Interviewer: Which surface of the target, a UspA domain-containing protein, does this nanobody cover?

Designer: A patch of helices, strand and loops, where hydrophobic side chains lie among acidic ones. Nothing here is measured: the structures and all effects on binding are computed predictions.

Interviewer: The target's sequence is MAVLTAVDGESIPSNPVREGQTLADRFEEPHVVLHVMPQDVFEEFRGSTGSGGAPFASAASYGDGDGAVGGGRGGEYTVEDAERHARGVARDVVEGTFDDAADRNVVIQGRVGDPVAEILAEADRRDARYLVIGGRKRTPVGKALFGSTTQSILLDADQPVLTVMSEG

The starting nanobody, numbered sequentially along its chain, is QVQLQESGGGLVQPGGSLRLSCAASGSEYSFTYMGWYRQDPGKGRELVALIYVLTVIIYAGSVKGRFTISRDNAKNTVYLEMSSLKPEDTAVYYCNALLPSDGDPRSRFWGQGTQVTVSS

Predicted starting complex, target first:
Amino acid sequence: MAVLTAVDGESIPSNPVREGQTLADRFEEPHVVLHVMPQDVFEEFRGSTGSGGAPFASAASYGDGDGAVGGGRGGEYTVEDAERHARGVARDVVEGTFDDAADRNVVIQGRVGDPVAEILAEADRRDARYLVIGGRKRTPVGKALFGSTTQSILLDADQPVLTVMSEG
Amino acid sequence: QVQLQESGGGLVQPGGSLRLSCAASGSEYSFTYMGWYRQDPGKGRELVALIYVLTVIIYAGSVKGRFTISRDNAKNTVYLEMSSLKPEDTAVYYCNALLPSDGDPRSRFWGQGTQVTVSS
Repeated sequence: MAVLTAVDGESIPSNPVREGQTLADRFEEPHVVLHVMPQDVFEEFRGSTGSGGAPFASAASYGDGDGAVGGGRGGEYTVEDAERHARGVARDVVEGTFDDAADRNVVIQGRVGDPVAEILAEADRRDARYLVIGGRKRTPVGKALFGSTTQSILLDADQPVLTVMSEG
Repeated sequence: QVQLQESGGGLVQPGGSLRLSCAASGSEYSFTYMGWYRQDPGKGRELVALIYVLTVIIYAGSVKGRFTISRDNAKNTVYLEMSSLKPEDTAVYYCNALLPSDGDPRSRFWGQGTQVTVSS
């Protein structure tokens, strides 16, 4: 079993990651921190032709942030590249949240696909005790409290979900 | 809507340096990515460098070690420091930003483009 925290990478430090770590420590379980690169973003980086538009450059060579050449197929941006970059997002959130990140029981995970589907699949794969997600405080009118991704997770998850609100 | 304002292009000799900047305004300060593409006449746009979300940097192999992308989060601005410029870097450089879409199609924005010419 594990505690799973999903991050979009938009906030560092991350309150969801803090709370997820507290739960994982209390249960003496690994803390899995997951970022999902959306499928449409992956398709854009791969340089595939856009739906209904002029093609983007399609055979560009890609490197990671340290300058290594990305992709093993003569410059194609692969799922492996995307998963590595997604792990980079999760890692940077963890490292920006905790001064002693290397001493904590944290598993960094990156996936590519539909964020809702990939988060729920990872929760099932990890047999997650809790699924931890963020939310932004907004006015209580309409859908201000949660985006559609968060709402879908709350409706579809089989695990207990802890929603951790951020200061606006 | 988000507006992207580019600056810093121009004419430079081989081996020279330029700094491009792109400031985003008119939106929340959250992007799925922001960065630079370039285009030769008659060809498609090619990725040069981008910052995915806040911190993850992706470079084209052709500019690795010569170009550096950075971000000023307070100004919602990305910079491209270009050094050791070569004639083959001659292109129109476009700033590009993609906003998060919480379940809906993402909004993509392009700058007007800035010409970089590397010539004697």

Does the first candidate, T55V/P100R, represent an improvement in predicted binding?

Designer: No, a regression. In the binder's CDR2, Thr55 hydrogen-bonds to target Asp92; valine has a similar shape but no hydroxyl, and only rests against it. In CDR3, Arg100 gains a salt bridge to target Asp8 but sits near the like charge of target Arg136. The binder shifts, and either change could be responsible.

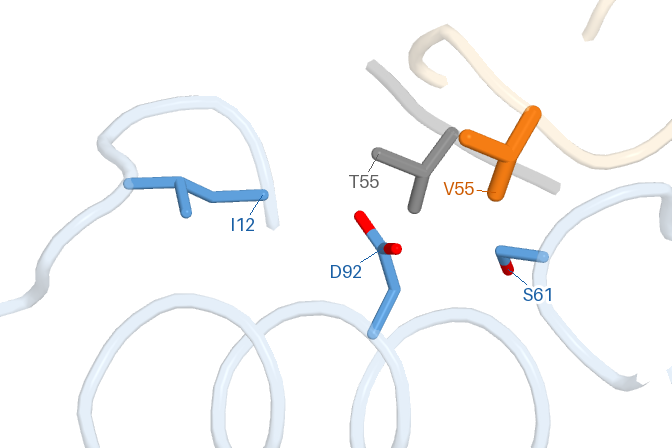
T55V near target Ile12 and Asp92, with the old side chain gray, the new one orange and target residues blue. Throughout, dashed lines are the polar contacts of just the one model drawn; the text goes by what most predictions agree on, which may be fewer bonds.

Interviewer: Tell me what T55A/R108H does to predicted affinity.

Designer: It lowers it. Ala55 hardly reaches target Asp92, and in CDR3, His108 still touches target Glu44 but lacks arginine's salt bridge. The pose moves, and the two effects can't be separated.

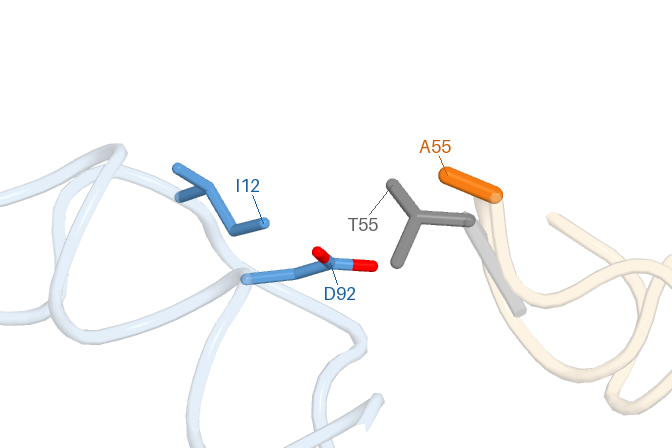
T55A with target Ile12 and Asp92.

Interviewer: Predict the direction in which S30P/R108Q shifts affinity.

Designer: Upward; affinity likely rises, making this the best design so far. In CDR1, Pro30 stays against target Glu10 without serine's hydrogen bond. Gln108 gives up the salt bridge to target Glu44, while binder Tyr33 gains contact with target Val41. Proline may steady the loop, but the contacts don't really explain the gain, and neither change can take the credit alone.

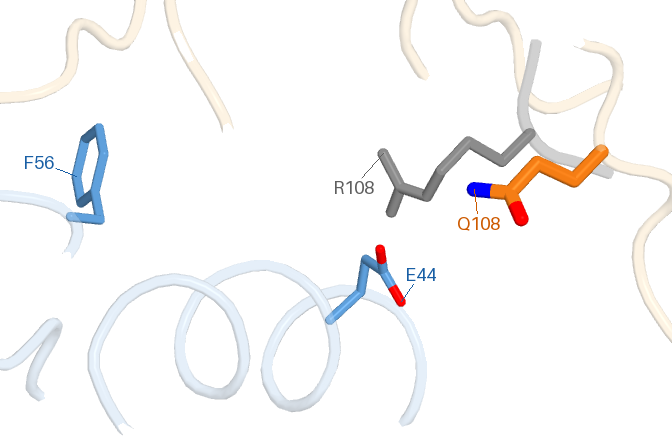
R108Q with target Glu44 and Phe56.

Interviewer: Is R106Y predicted to bind worse than that new best?

Designer: Yes, worse. Arg106 in CDR3 lies against target Pro38 and forms a salt bridge with target Asp40. Tyrosine keeps the Pro38 contact and reaches target Val41, but loses the bridge. The cost could come from the missing charge or from accommodating a rigid ring.

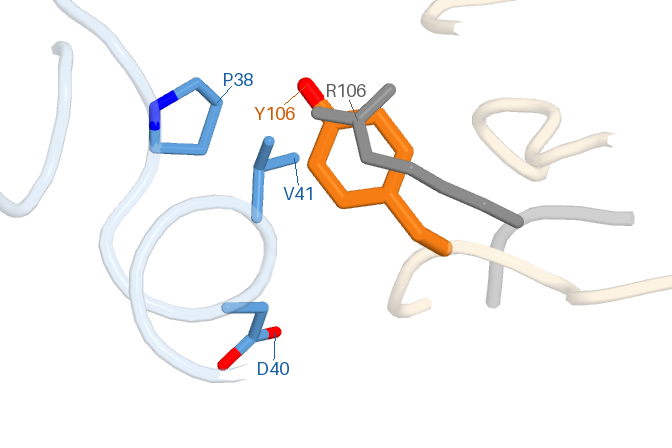
R106Y with target Pro38, Asp40 and Val41.

Interviewer: Is modelled binding enhanced by Y52P?

Designer: No, it is greatly diminished. Tyr52 in CDR2 hydrogen-bonds to target His35 and nestles among target Met37, Val41, Phe45 and Val89. With proline, no reliable bound arrangement emerges. It offers neither the ring nor the hydroxyl, and may also distort the loop.

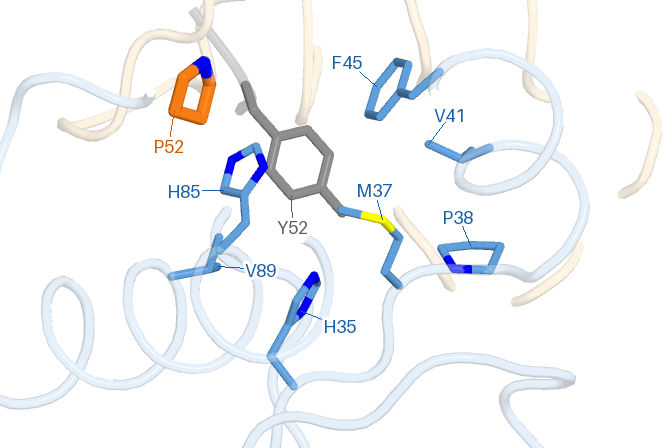
Y52P with target His35, Met37, Val41, Phe45 and Val89.

Interviewer: Does I58V improve predicted binding?

Designer: No, it is a large regression. Ile58 in CDR2 sits against target Phe45 and His85. Valine, one carbon shorter, loses Phe45 and only grazes His85. The binder shifts, bringing its Tyr29 to target Arg138. Isoleucine's extra reach seems to keep this part seated.

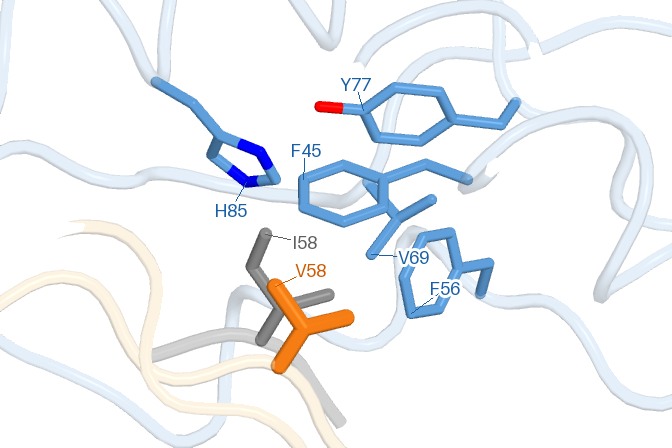
I58V with target Phe45, Tyr77 and His85.

Interviewer: What does V56F/Y59F do to computed affinity?

Designer: It lowers it. Both changes are in CDR2. The binder's Phe56 covers the same target residues as valine did: His85, Gly88 and Val89. Its Phe59 gains a backbone hydrogen bond to the target's own Phe56 and touches target Ser58. But the pose shifts, breaking the bond from binder Thr55 to target Asp92 and drawing binder Pro30 and Val53 off target Glu10. The larger ring at 56 may crowd the site, though that change isn't isolated.

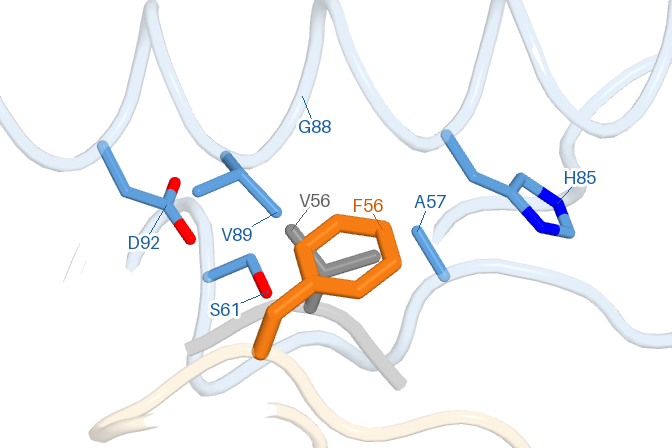
V56F with target His85, Gly88, Val89 and Asp92.

Interviewer: Which way would you predict L50V moves affinity?

Designer: Upward, and it joins S30P/R108Q in the best design so far. Val50 in CDR2 touches target Phe45, as leucine did. Now the binder's framework Leu47 also reaches Phe45, and its Tyr33 meets target Glu44. The smaller side chain plausibly lets its neighbours close around the target's ring.

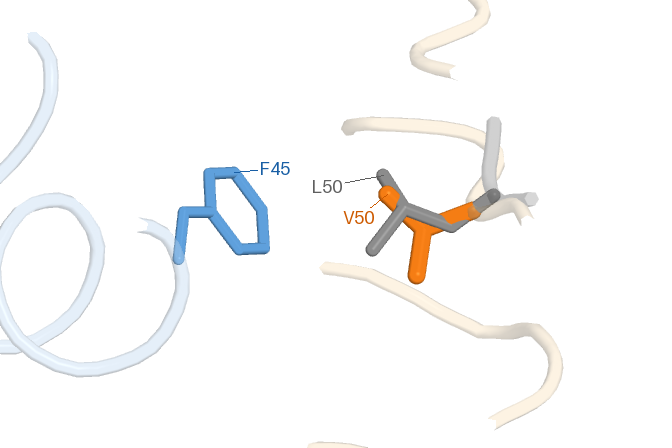
L50V with target Phe45.

Interviewer: Is P100K/D102N expected to be worse than that design?

Designer: Yes, it is worse. Pro100 only brushes target Glu10, whereas Lys100 forms salt bridges with target Asp8 and Glu10. However, Asp102 in CDR3 holds the target's Gly147 to Thr149 stretch through packing and hydrogen bonds to Ser148 and Thr149. Asn102 leaves that site and just grazes target Arg138. The new bridges apparently don't compensate, though either change could have displaced the loop.

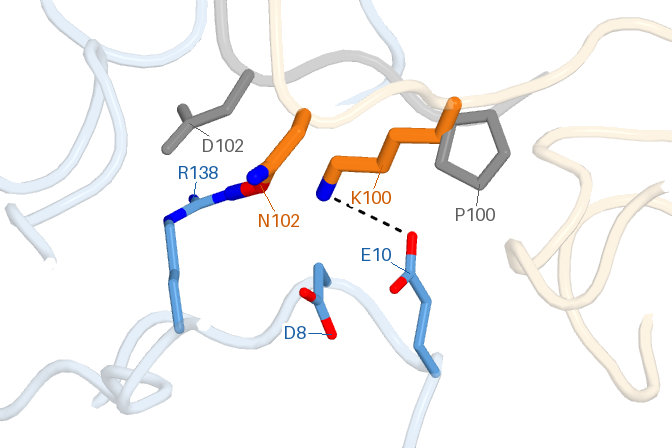
P100K/D102N with target Asp8, Glu10 and Arg138, the old binder laid onto the new pose.

Interviewer: Does L54R enhance predicted binding?

Designer: No, it diminishes it. Leu54 in CDR2 lies against target Glu10 and Ile12. Arginine hydrogen-bonds to the Glu10 backbone, but forms no salt bridge and loses Ile12. The pose shifts, and binder Val53 leaves Glu10. Despite the nearby acid, this spot seems to prefer a hydrophobic side chain.

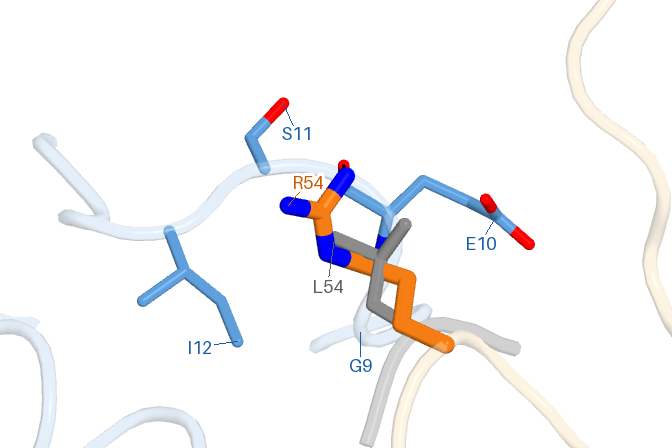
L54R with target Glu10 and Ile12.

Interviewer: Is T55G an improvement in the predictions?

Designer: No, a large regression. Glycine removes the side chain that touches and hydrogen-bonds to target Asp92, and the complex has no dependable predicted structure. Added flexibility in CDR2 may compound the loss.

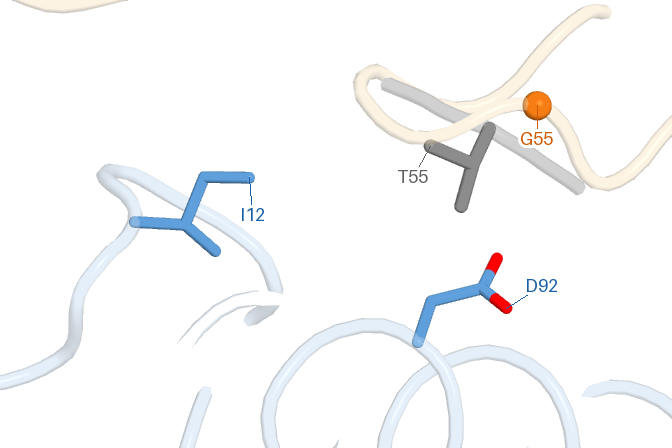
T55G with target Ile12 and Asp92.

Interviewer: Tell me the expected effect of I58V/P100L on affinity.

Designer: It lowers it sharply. In the best design so far, Ile58 contacts target Phe45, Tyr77 and His85; valine loses Tyr77 and scarcely reaches the others. Leu100 finds target Pro38, and the pose shifts. Since I58V alone was also far worse, it is the likelier cause.

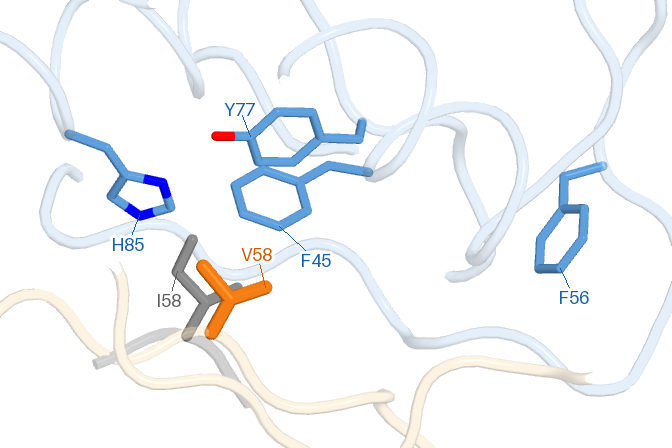
I58V with target Phe45, Tyr77 and His85.

Interviewer: Predict the direction for T55D/V56I.

Designer: Downward; affinity likely drops. Ile56 keeps valine's contacts with target His85, Gly88 and Val89. Asp55 makes no lasting contact, and binder Val53 and Leu54 come off target Glu10. I suspect repulsion between the new aspartate and target Asp92, but isoleucine can't be cleared.

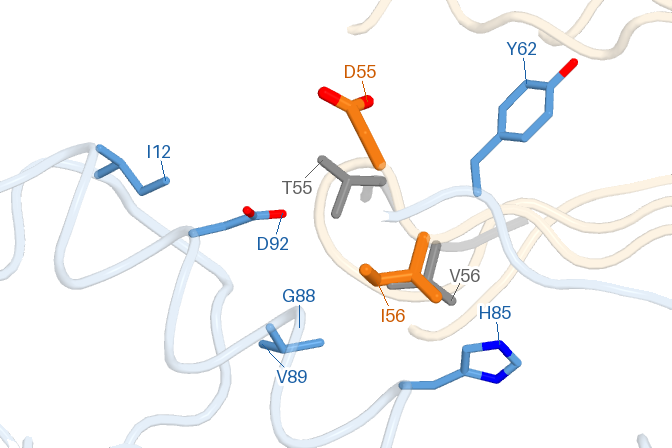
T55D/V56I with target His85, Gly88, Val89 and Asp92.

Interviewer: Is P105E predicted to be worse than the best design so far?

Designer: No, about equivalent, and it isn't carried forward. Neither proline nor glutamate at this CDR3 position stays in contact with the target. Binder Tyr33 loses its packing on target Glu44, which suggests that contact matters little.

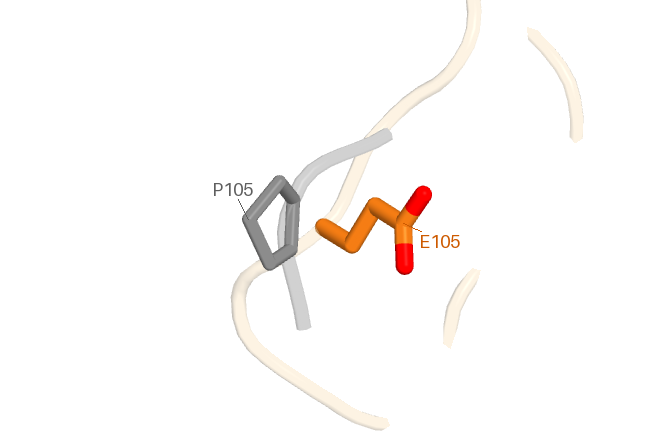
P105E, with no target residue close enough to be drawn.

Interviewer: Is computed binding enhanced by R106A?

Designer: No, essentially unaltered, so Arg106 stays. Alanine gives up both the contact with target Pro38 and the salt bridge to target Asp40. That helps interpret R106Y: the bridge looks dispensable, so tyrosine's bulk or shape more likely caused that decline.

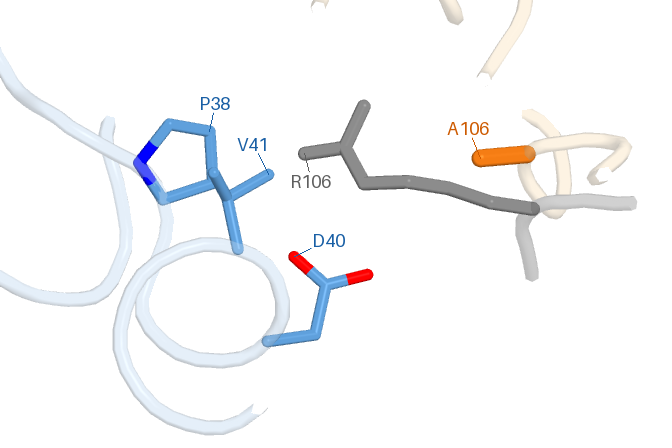
R106A with target Pro38, Asp40 and Val41.

Interviewer: Does L54R/P100R represent a predicted improvement?

Designer: No, a regression. Both arginines touch target Glu10 without forming a salt bridge. Arg54 loses target Ile12, and Arg100 again sits near target Arg136. The binder shifts, and its Asp102 loses contact with target Gly147 and a backbone bond to target Ser148. L54R was already worse alone, so Arg100's share is uncertain.

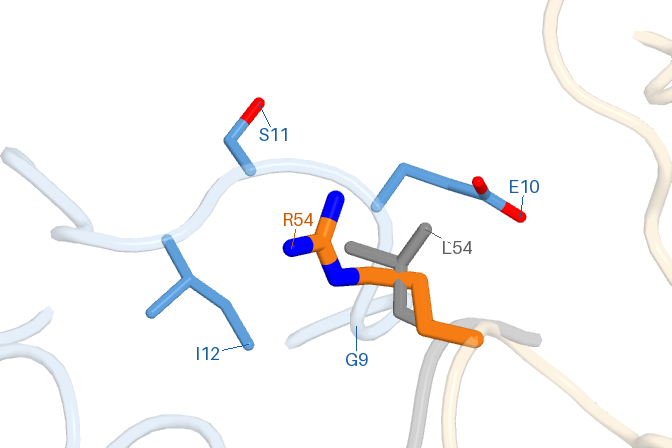
L54R with target Gly9, Glu10 and Ile12.

Interviewer: What does T55V by itself do to predicted affinity?

Designer: It lowers it greatly. Valine leaves target Asp92 for target His85, Gly88 and Val89. As the pose shifts, binder Tyr37 loses its hydrogen bond to target Glu44, and binder Leu47 leaves target Phe45. Because valine essentially swaps threonine's hydroxyl for a methyl, this is the clearest sign that the bond to Asp92 positions CDR2.

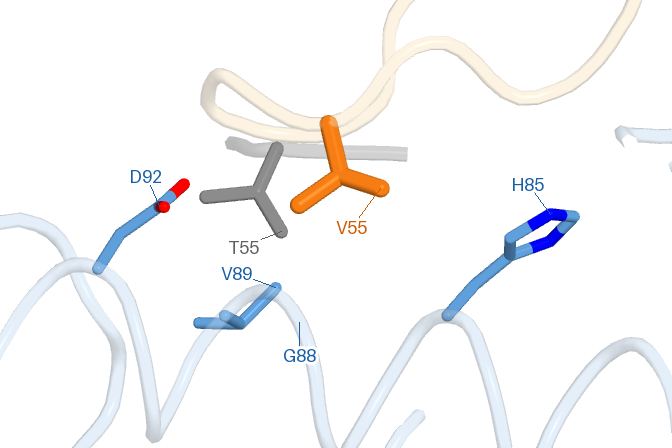
T55V with target His85, Gly88, Val89 and Asp92, the old binder laid onto the new pose.

Interviewer: Which design comes out best overall?

Designer: The one carrying S30P/L50V/R108Q. It is predicted to bind far better than the start, with a confidently modelled interface.

Its sequence is QVQLQESGGGLVQPGGSLRLSCAASGSEYPFTYMGWYRQDPGKGRELVAVIYVLTVIIYAGSVKGRFTISRDNAKNTVYLEMSSLKPEDTAVYYCNALLPSDGDPRSQFWGQGTQVTVSS

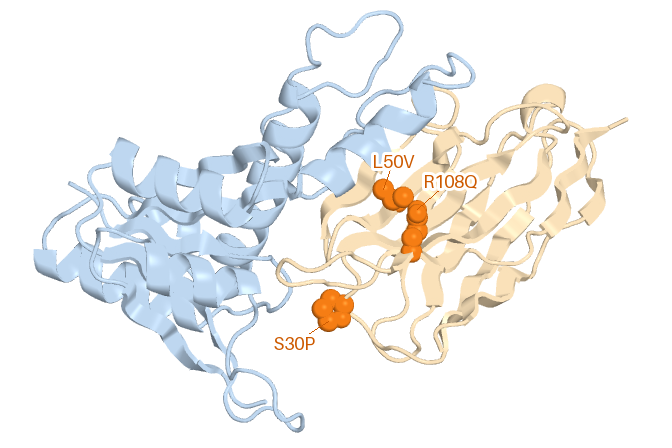
The final complex, with the target pale blue, the binder pale orange and side chains that differ from the start as orange spheres.

Interviewer: So what does this target want from a binder?

Designer: The predictions favor a closely fitted CDR2. Binder position 52 suits a tyrosine, filling the hydrophobic site beside target His35. Position 55 suits threonine, whose hydroxyl pairs with target Asp92. Position 58 needs isoleucine's reach to target Phe45, Tyr77 and His85, while 50 does better with valine than leucine. Leu54 against target Ile12 and Val56 against the helix bearing target Val89 are worth keeping, as, less certainly, is Asp102 against target Ser148 and Thr149. Pro30 and Gln108 are favored as a pair.

The predictions disfavor proline at 52, shortening 58, removing the hydroxyl at 55, arginine at 54 and tyrosine at 106. They also give little reason to chase the target's acidic residues with positive charge: every candidate adding it at 54 or 100 fares worse, and the salt bridges from 106 and 108 appear expendable. What they favor is snug hydrophobic packing, held in place by well-positioned hydrogen bonds.